The target was the lipopolysaccharide export system ATP-binding protein LptB.

Target sequence: MATLTAKNLAKAYKGRRVVEDVSLTVNSGEIVGLLGPNGAGKTTTFYMVVGIVPRDAGNIIIDDEDISLLPLHARARRGIGYLPQEASIFRRLSVFDNLMAVLQIRDDLTAEQREDRANELMEEFHIEHLRDSMGQALSGGERRRVEIARALAANPKFILLDEPFAGVDPISVIDIKRIIEHLRDSGSAC

Starting minibinder sequence: EEYEKIAKLLSLFLNFLEPFVEGIIIAAPSEEFPEKGLILMRVREENGKPKVEFEIIQEIKEQ

Computed backbone of the complex, before any changes:
Amino acid sequence: MATLTAKNLAKAYKGRRVVEDVSLTVNSGEIVGLLGPNGAGKTTTFYMVVGIVPRDAGNIIIDDEDISLLPLHARARRGIGYLPQEASIFRRLSVFDNLMAVLQIRDDLTAEQREDRANELMEEFHIEHLRDSMGQALSGGERRRVEIARALAANPKFILLDEPFAGVDPISVIDIKRIIEHLRDSGSAC
Amino acid sequence: EEYEKIAKLLSLFLNFLEPFVEGIIIAAPSEEFPEKGLILMRVREENGKPKVEFEIIQEIKEQ
Repeated sequence: MATLTAKNLAKAYKGRRVVEDVSLTVNSGEIVGLLGPNGAGKTTTFYMVVGIVPRDAGNIIIDDEDISLLPLHARARRGIGYLPQEASIFRRLSVFDNLMAVLQIRDDLTAEQREDRANELMEEFHIEHLRDSMGQALSGGERRRVEIARALAANPKFILLDEPFAGVDPISVIDIKRIIEHLRDSGSAC
Repeated sequence: EEYEKIAKLLSLFLNFLEPFVEGIIIAAPSEEFPEKGLILMRVREENGKPKVEFEIIQEIKEQ
């Protein structure tokens, strides 16, 4: 049972308030959508939570620890993952090597476990057939799946996805048939 | 209308990503609520089925 909380976040640039008073909480087993028009402060809010941009006010708490003053790397070690809106694929690395670039930093895994994890992620994201493809050769949907899988390779507790569907049809990013069948089996009213 | 599509998408994401993480926050564009600025849509699974709730942040972006 884990919780990530942002309380009363604020940020202004040269007197212009980009984020005025934003609070959100996400608990284990939840997905929270921060919705609004472009320019409403979504990305800046994420930057403050991740530690890319210093907040002007508010607190960021993971479980019972206030991490508001910690730098980016320390927040990541406490379990905050982030997928930026713009393309971030390592263009000159294969899909497999994109995943291994993140996995090799994990001190809690052996070399064998890192490879096993990479294979597991490729299978779950339906990208195993792209294993040896270069990042620059991927379609937008393929690229986004690899980027999400790579963010998960760091084993975050909470992952912040900044407009993960920008520039692509959200349905095309995820296997539509698999998702539809899963929803029907679970009895979802969709 | 638009937020029903967004809620459905979040539900798919929750279901797909739930084995990998404790929780997920997604930023997404929406024009359904232009005068409010930012809206929070919460999705969780309850009894094997997705449950969708809105939580309005009540943020004033400029006036």

All structures and binding effects described here were predicted by computation, and none was measured in a laboratory.

The first design made the swap I25→L in the binder's first strand, where isoleucine touched target V26, F46 and L160 and formed backbone hydrogen bonds with I159 and L161. Predicted affinity increased, and this became the working design. Leucine kept those contacts and also reached target L24 and V32. Branching farther from the backbone probably let it fill this hydrophobic patch better.

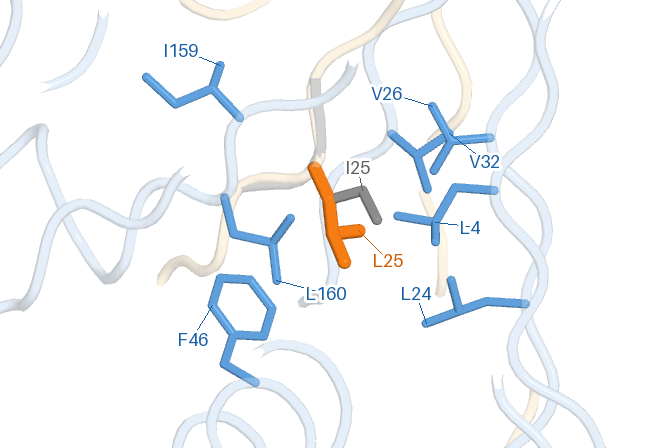
I25→L among target L24, V26, V32, F46 and L160, with the old side chain gray, the new one orange and target residues blue. In every panel, a dashed line is a polar contact in that particular model; the text counts only contacts that most of the models share.

In F16→Y/E22→R/F33→Y, helix residue F16 had touched target F125, and loop residue F33 target I180. E22 had lain against target A2, K157 and F158 and hydrogen-bonded to S28. A large loss was predicted. Y16 still met F125, but Y33 had no lasting contact. R22 formed a salt bridge with target D63 while giving up the S28 bond and bringing positive charge near K157. Repulsion may have contributed, though the swaps were not separated.

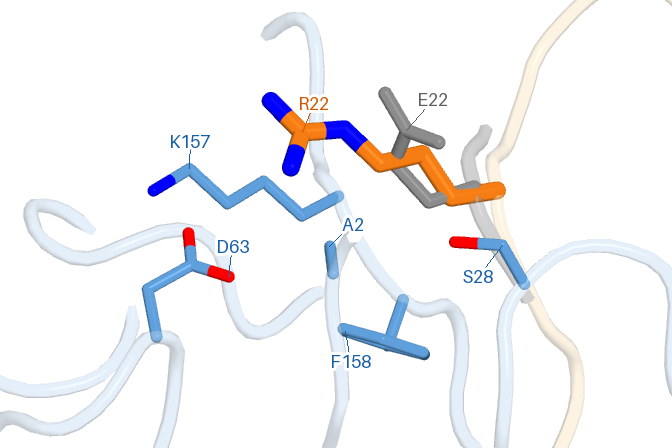
E22→R near target S28, D63, K157 and F158.

Y3→E/S30→E/L38→Q altered a helix tyrosine touching target I179, a loop serine bonded to G36 through its backbone, and a second-strand leucine against L34 and A40. Predicted affinity fell sharply. E3 left the target, and E30 moved to target P37 and N38 without the G36 bond. Q38 hydrogen-bonded to target T45 and the A40 backbone, but these bonds apparently could not offset the combined losses.

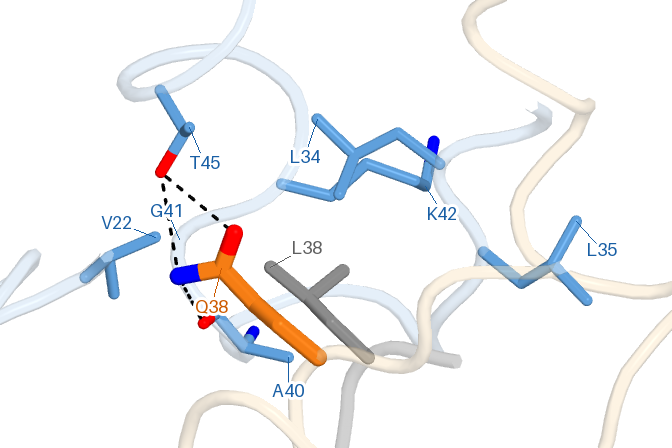
L38→Q beside target L34, A40, K42 and T45.

P29→M replaced the proline at the end of the first strand, which rested against target E163. The swap was predicted to be strongly deleterious. The binder adopted a different pose, with methionine making no stable contact. Proline restricts the backbone and may have held the strand's end in a shape suited to the target.

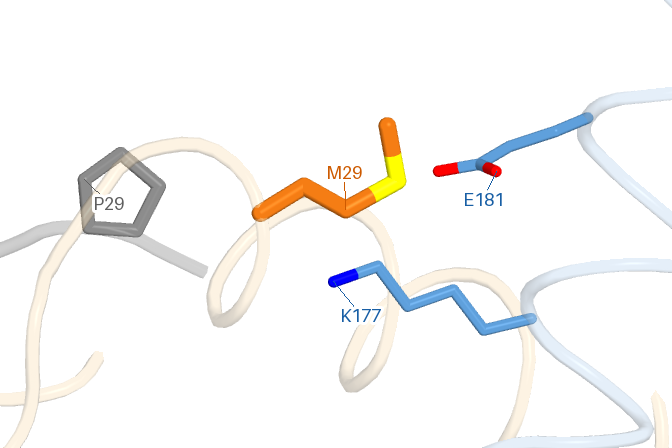
P29→M near target K177 and E181, with the old binder laid onto the new pose.

L38→Y revisited the leucine beside target L34 and A40. It was predicted to be neutral and was not retained. Tyrosine kept both neighbors, reached target V22 and K42, and hydrogen-bonded to the A40 backbone. Elsewhere, binder R44 lost its salt bridge and Q58 lost hydrogen bonds, so gains and losses may have cancelled.

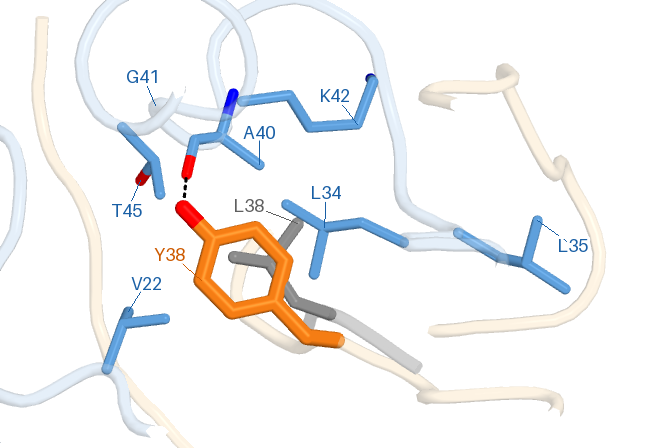
L38→Y among target V22, L34, A40 and K42.

V21→D/I24→F/I26→M changed residues in and just before the first strand. V21 had touched target I159, I24 had met I31, I159 and L161, and I26 had met I31, L161 and P164. The result was a large predicted loss. The pose shifted, D21 only grazed target S28 and G29, F24 lost L161, and M26 added F165. A charge beside a hydrophobic surface and a bulky ring within the interface were both plausible causes.

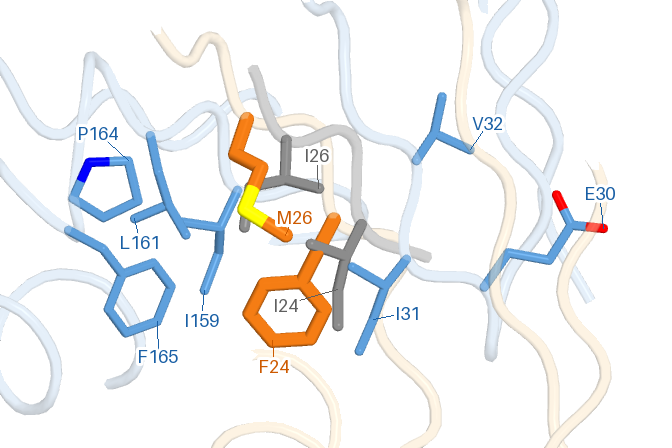
I24→F and I26→M against target I31, I159, L161, P164 and F165.

The loop swap E32→Y removed a glutamate that touched target K177 but sat near the like charge of E181. Predicted affinity hardly moved, and the working design stayed as it was. Tyrosine found no lasting partner, suggesting that the glutamate had offered little net benefit.

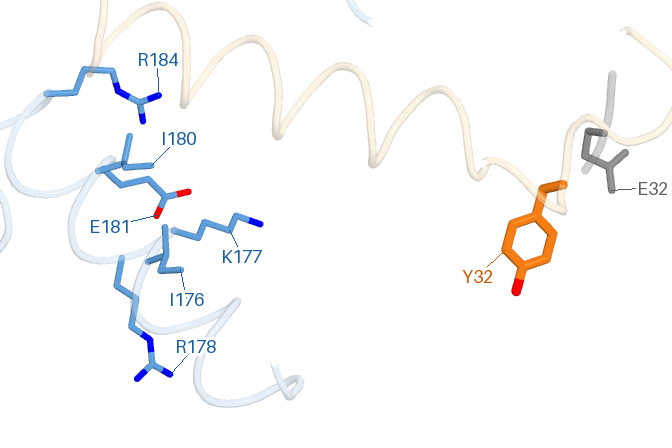
E32→Y near target K177 and E181.

L10→N concerned a helix leucine lying against target I31. Predicted affinity decreased steeply. Asparagine touched target F165 instead, and binder I26 and V43 also lost contact with I31. The leucine probably helped organize a hydrophobic cluster, where a polar amide would shed water without finding good hydrogen-bond partners.

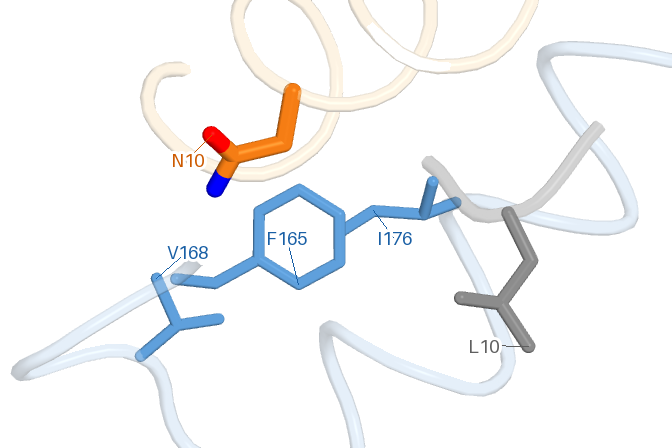
L10→N near target F165, V168 and I176, with the old binder laid onto the new pose.

In the second strand, L40→E exchanged a leucine nestled among target L24, V32 and L34. A large loss was predicted. Glutamate remained against L24 and V32 but no longer reached L34. This site seemed to need both leucine's reach and its nonpolar character, since burying an unpaired charge is costly.

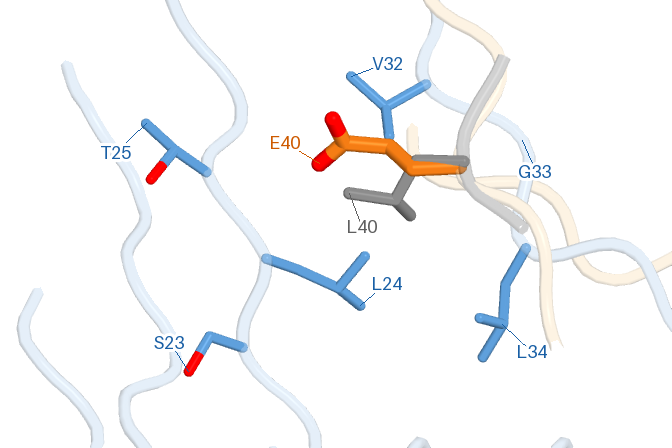
L40→E beside target L24, V32 and L34.

V21→I/L38→A/L40→I involved the valine on target I159, the leucine on L34 and A40, and the leucine on L24, V32 and L34. Together they were predicted to be strongly deleterious. I21 moved to target P156, A38 made only glancing contacts, and I40 retained just L24. Although all remained nonpolar, neither second-strand residue now covered L34, so shape probably mattered as well as hydrophobicity.

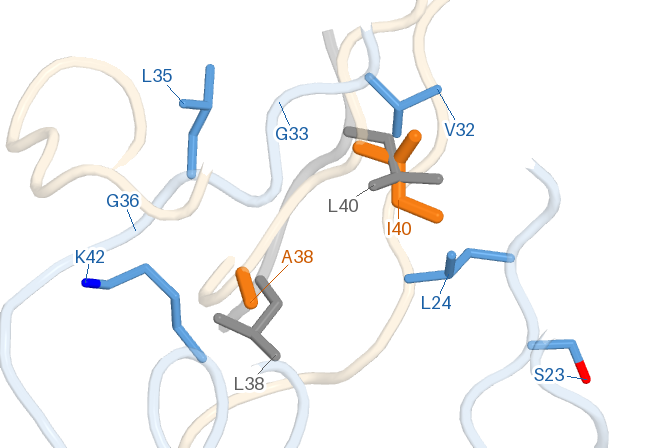
L38→A and L40→I near target L24, V32, L35 and K42.

E1→D shortened the binder's N-terminal residue, which had no persistent contact with the target. A gain was predicted, and the swap joined I25→L in the working design. Aspartate also stayed clear of the target, while binder F16 picked up target I180. The contacts offered no direct explanation for the gain.

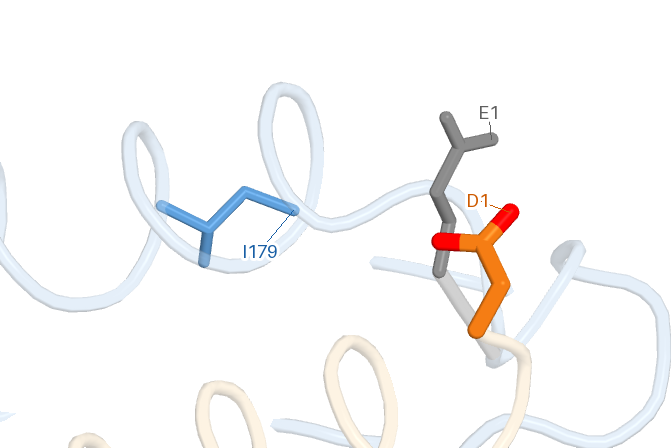
E1→D with target I179.

I6→V/L10→F/I39→H changed helix residues touching target L35 and I31, respectively, and a second-strand residue whose backbone bonded to L35. Predicted affinity decreased. V6 moved to target I171, F10 spread across I31, G33 and L35, and H39 kept the backbone bond while leaning on L35. Binder F16 lost target I180. The helix may have settled less favorably, but no single swap could be blamed.

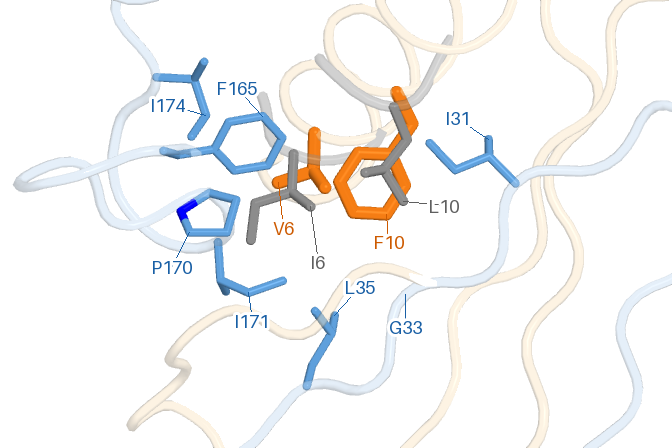
I6→V and L10→F near target I31, G33, L35 and I171.

K5→M/K8→R/E31→D replaced two helix lysines that lacked stable target contacts and a loop glutamate touching target P37. The combination was predicted to be neutral and was set aside. M5 and R8 remained off the target, and D31 only brushed P37, consistent with peripheral roles.

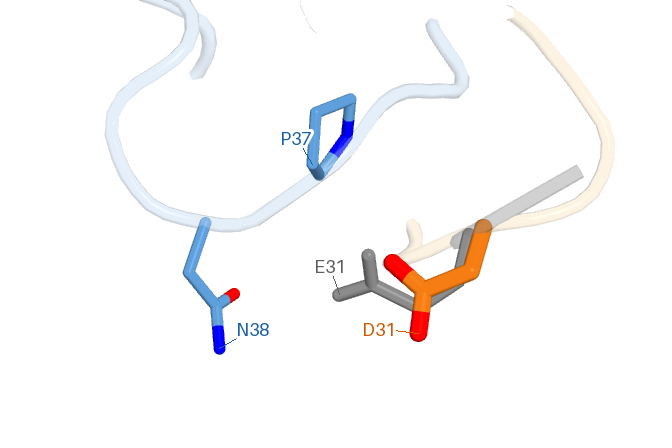
E31→D beside target P37 and N38.

F20→Y added a hydroxyl to the helix ring lying against target E124 and L152. Predicted affinity was essentially unchanged, so the swap was not adopted. Tyrosine preserved both contacts and hydrogen-bonded to E124. That bond may have done little more than replace bonds to water.

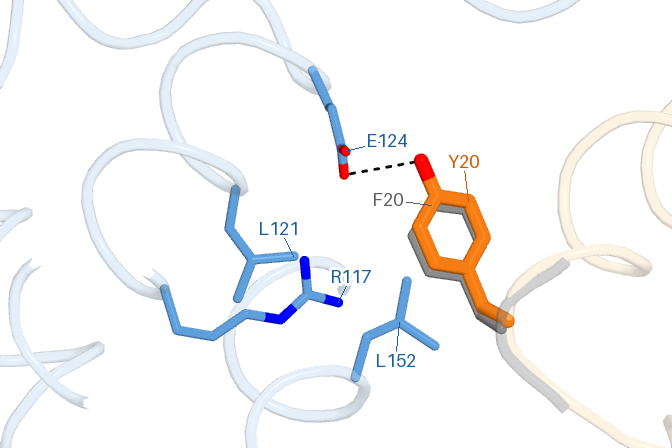
F20→Y among target R117, L121, E124 and L152.

F20→Y/I26→V/F33→V combined that swap with changes to I26, which touched target I31, L161 and P164, and F33, which by then had no lasting contact. Predicted affinity increased, and all three entered the working design. Y20 again bonded to target E124, V26 kept its neighbors and added F165, and V33 settled against L35, G36 and P37. Since F20→Y alone was neutral, the gain probably depended on one or both valines, perhaps through a closer fit.

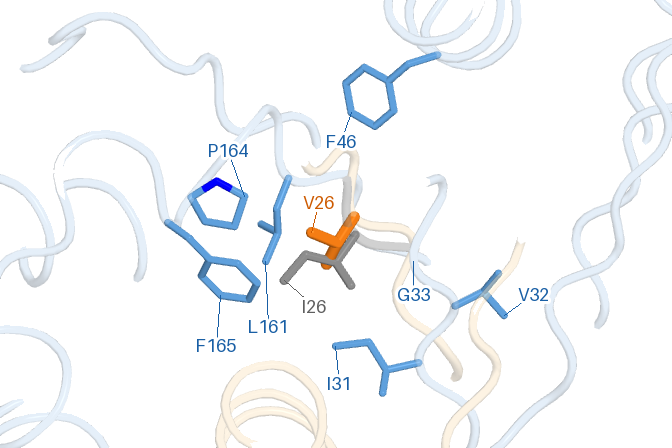
I26→V among target I31, L161, P164 and F165.

In I6→L/V21→I/R44→Y, the old residues had touched target L35, I159 and E30, respectively, with R44 forming a salt bridge. A large predicted loss followed. L6 moved to target P170 and I174, I21 stayed on I159, and Y44 barely reached G29 and E30. The missing salt bridge and rearranged helix contacts could both have contributed.

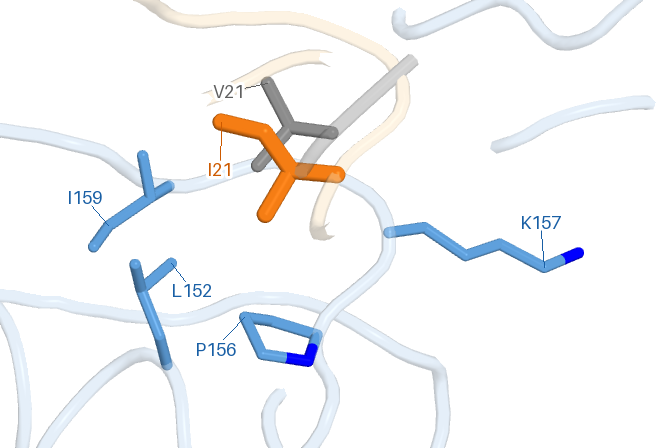
V21→I near target L152, P156, K157 and I159.

V26→M/A28→V/I39→T altered the valine against target I31, L161, P164 and F165, an alanine with backbone bonds to L34 and G36, and the isoleucine bonded to L35. No appreciable change was predicted, and the working design stood. M26 lost target I31 and F165, while V28 met G33, L34 and L35 and traded its G36 bond for one to K42. T39 kept its backbone bond. Most strand pairing survived, which may explain the tolerance.

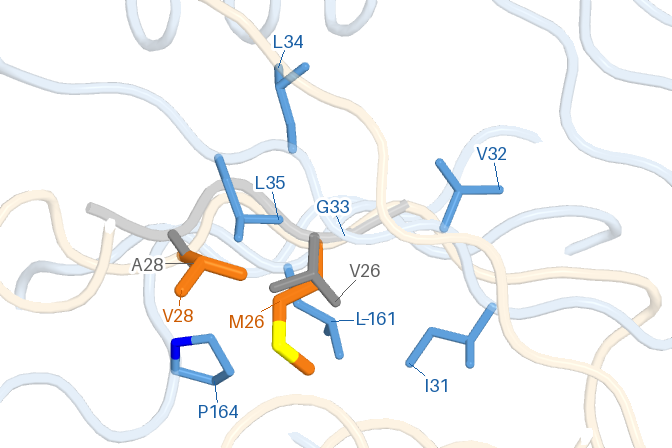
V26→M and A28→V near target I31, L34, L35, L161 and P164.

F16→I/A28→Q/P29→E replaced the ring against target F125, I179 and I180, the alanine bonded to L34 and G36, and the proline on E163. These swaps were predicted to be strongly deleterious. The pose changed, I16 and E29 had no stable contacts, and Q28 only skimmed target D175 and R178. As with P29→M, removing proline may have unsettled the strand, though the other swaps could have contributed.

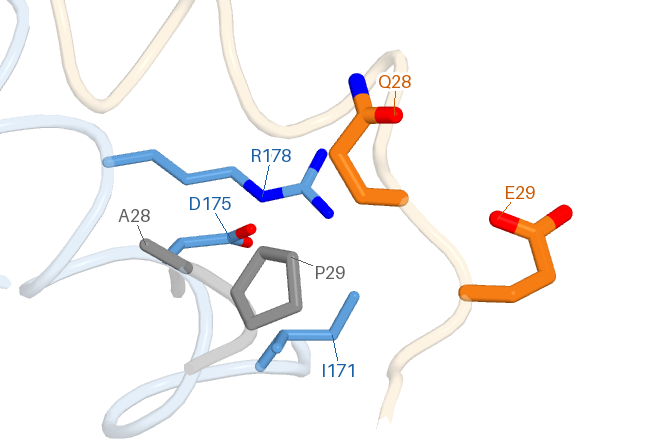
A28→Q and P29→E near target I171, D175 and R178, with the old binder laid onto the new pose.

The best design overall carried E1→D/F20→Y/I25→L/I26→V/F33→V, with a large predicted gain over the start and a confidently modelled interface.

Final sequence: DEYEKIAKLLSLFLNFLEPYVEGILVAAPSEEVPEKGLILMRVREENGKPKVEFEIIQEIKEQ

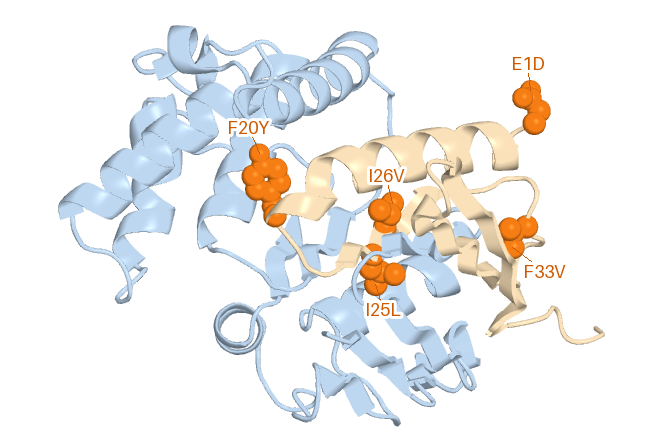
The final complex, with the target pale blue, the binder pale orange and side chains that differ from the start as orange spheres.

The predictions favored a binder that completed the target's sheet. Binder residues 22–28 paired with target G29–G36 on one side and K157–E163 on the other, while residues 39–43 paired with I31–L35. Hydrophobic side chains accompanied this backbone framework, with the clearest support for leucine at binder position 10 against target I31, at 25 against F46 and L160, and at 40 against L24, V32 and L34. Proline was favored at 29.

Less directly, the predictions favored keeping binder F16, V21 and I24 on hydrophobic surfaces, E22 beside target S28 and K157, and R44 paired with target E30, although these were changed only in combinations. Valines at binder 26 and 33 belonged to a predicted gain, and aspartate at 1 gave an unexplained one. Binder position 20 accepted phenylalanine or tyrosine, and 38 leucine or tyrosine, while 5, 8, 31 and 32 tolerated the swaps tried. The predictions argued against putting polar or charged groups into the hydrophobic sites, replacing P29, or assuming that an extra hydrogen bond would strengthen binding.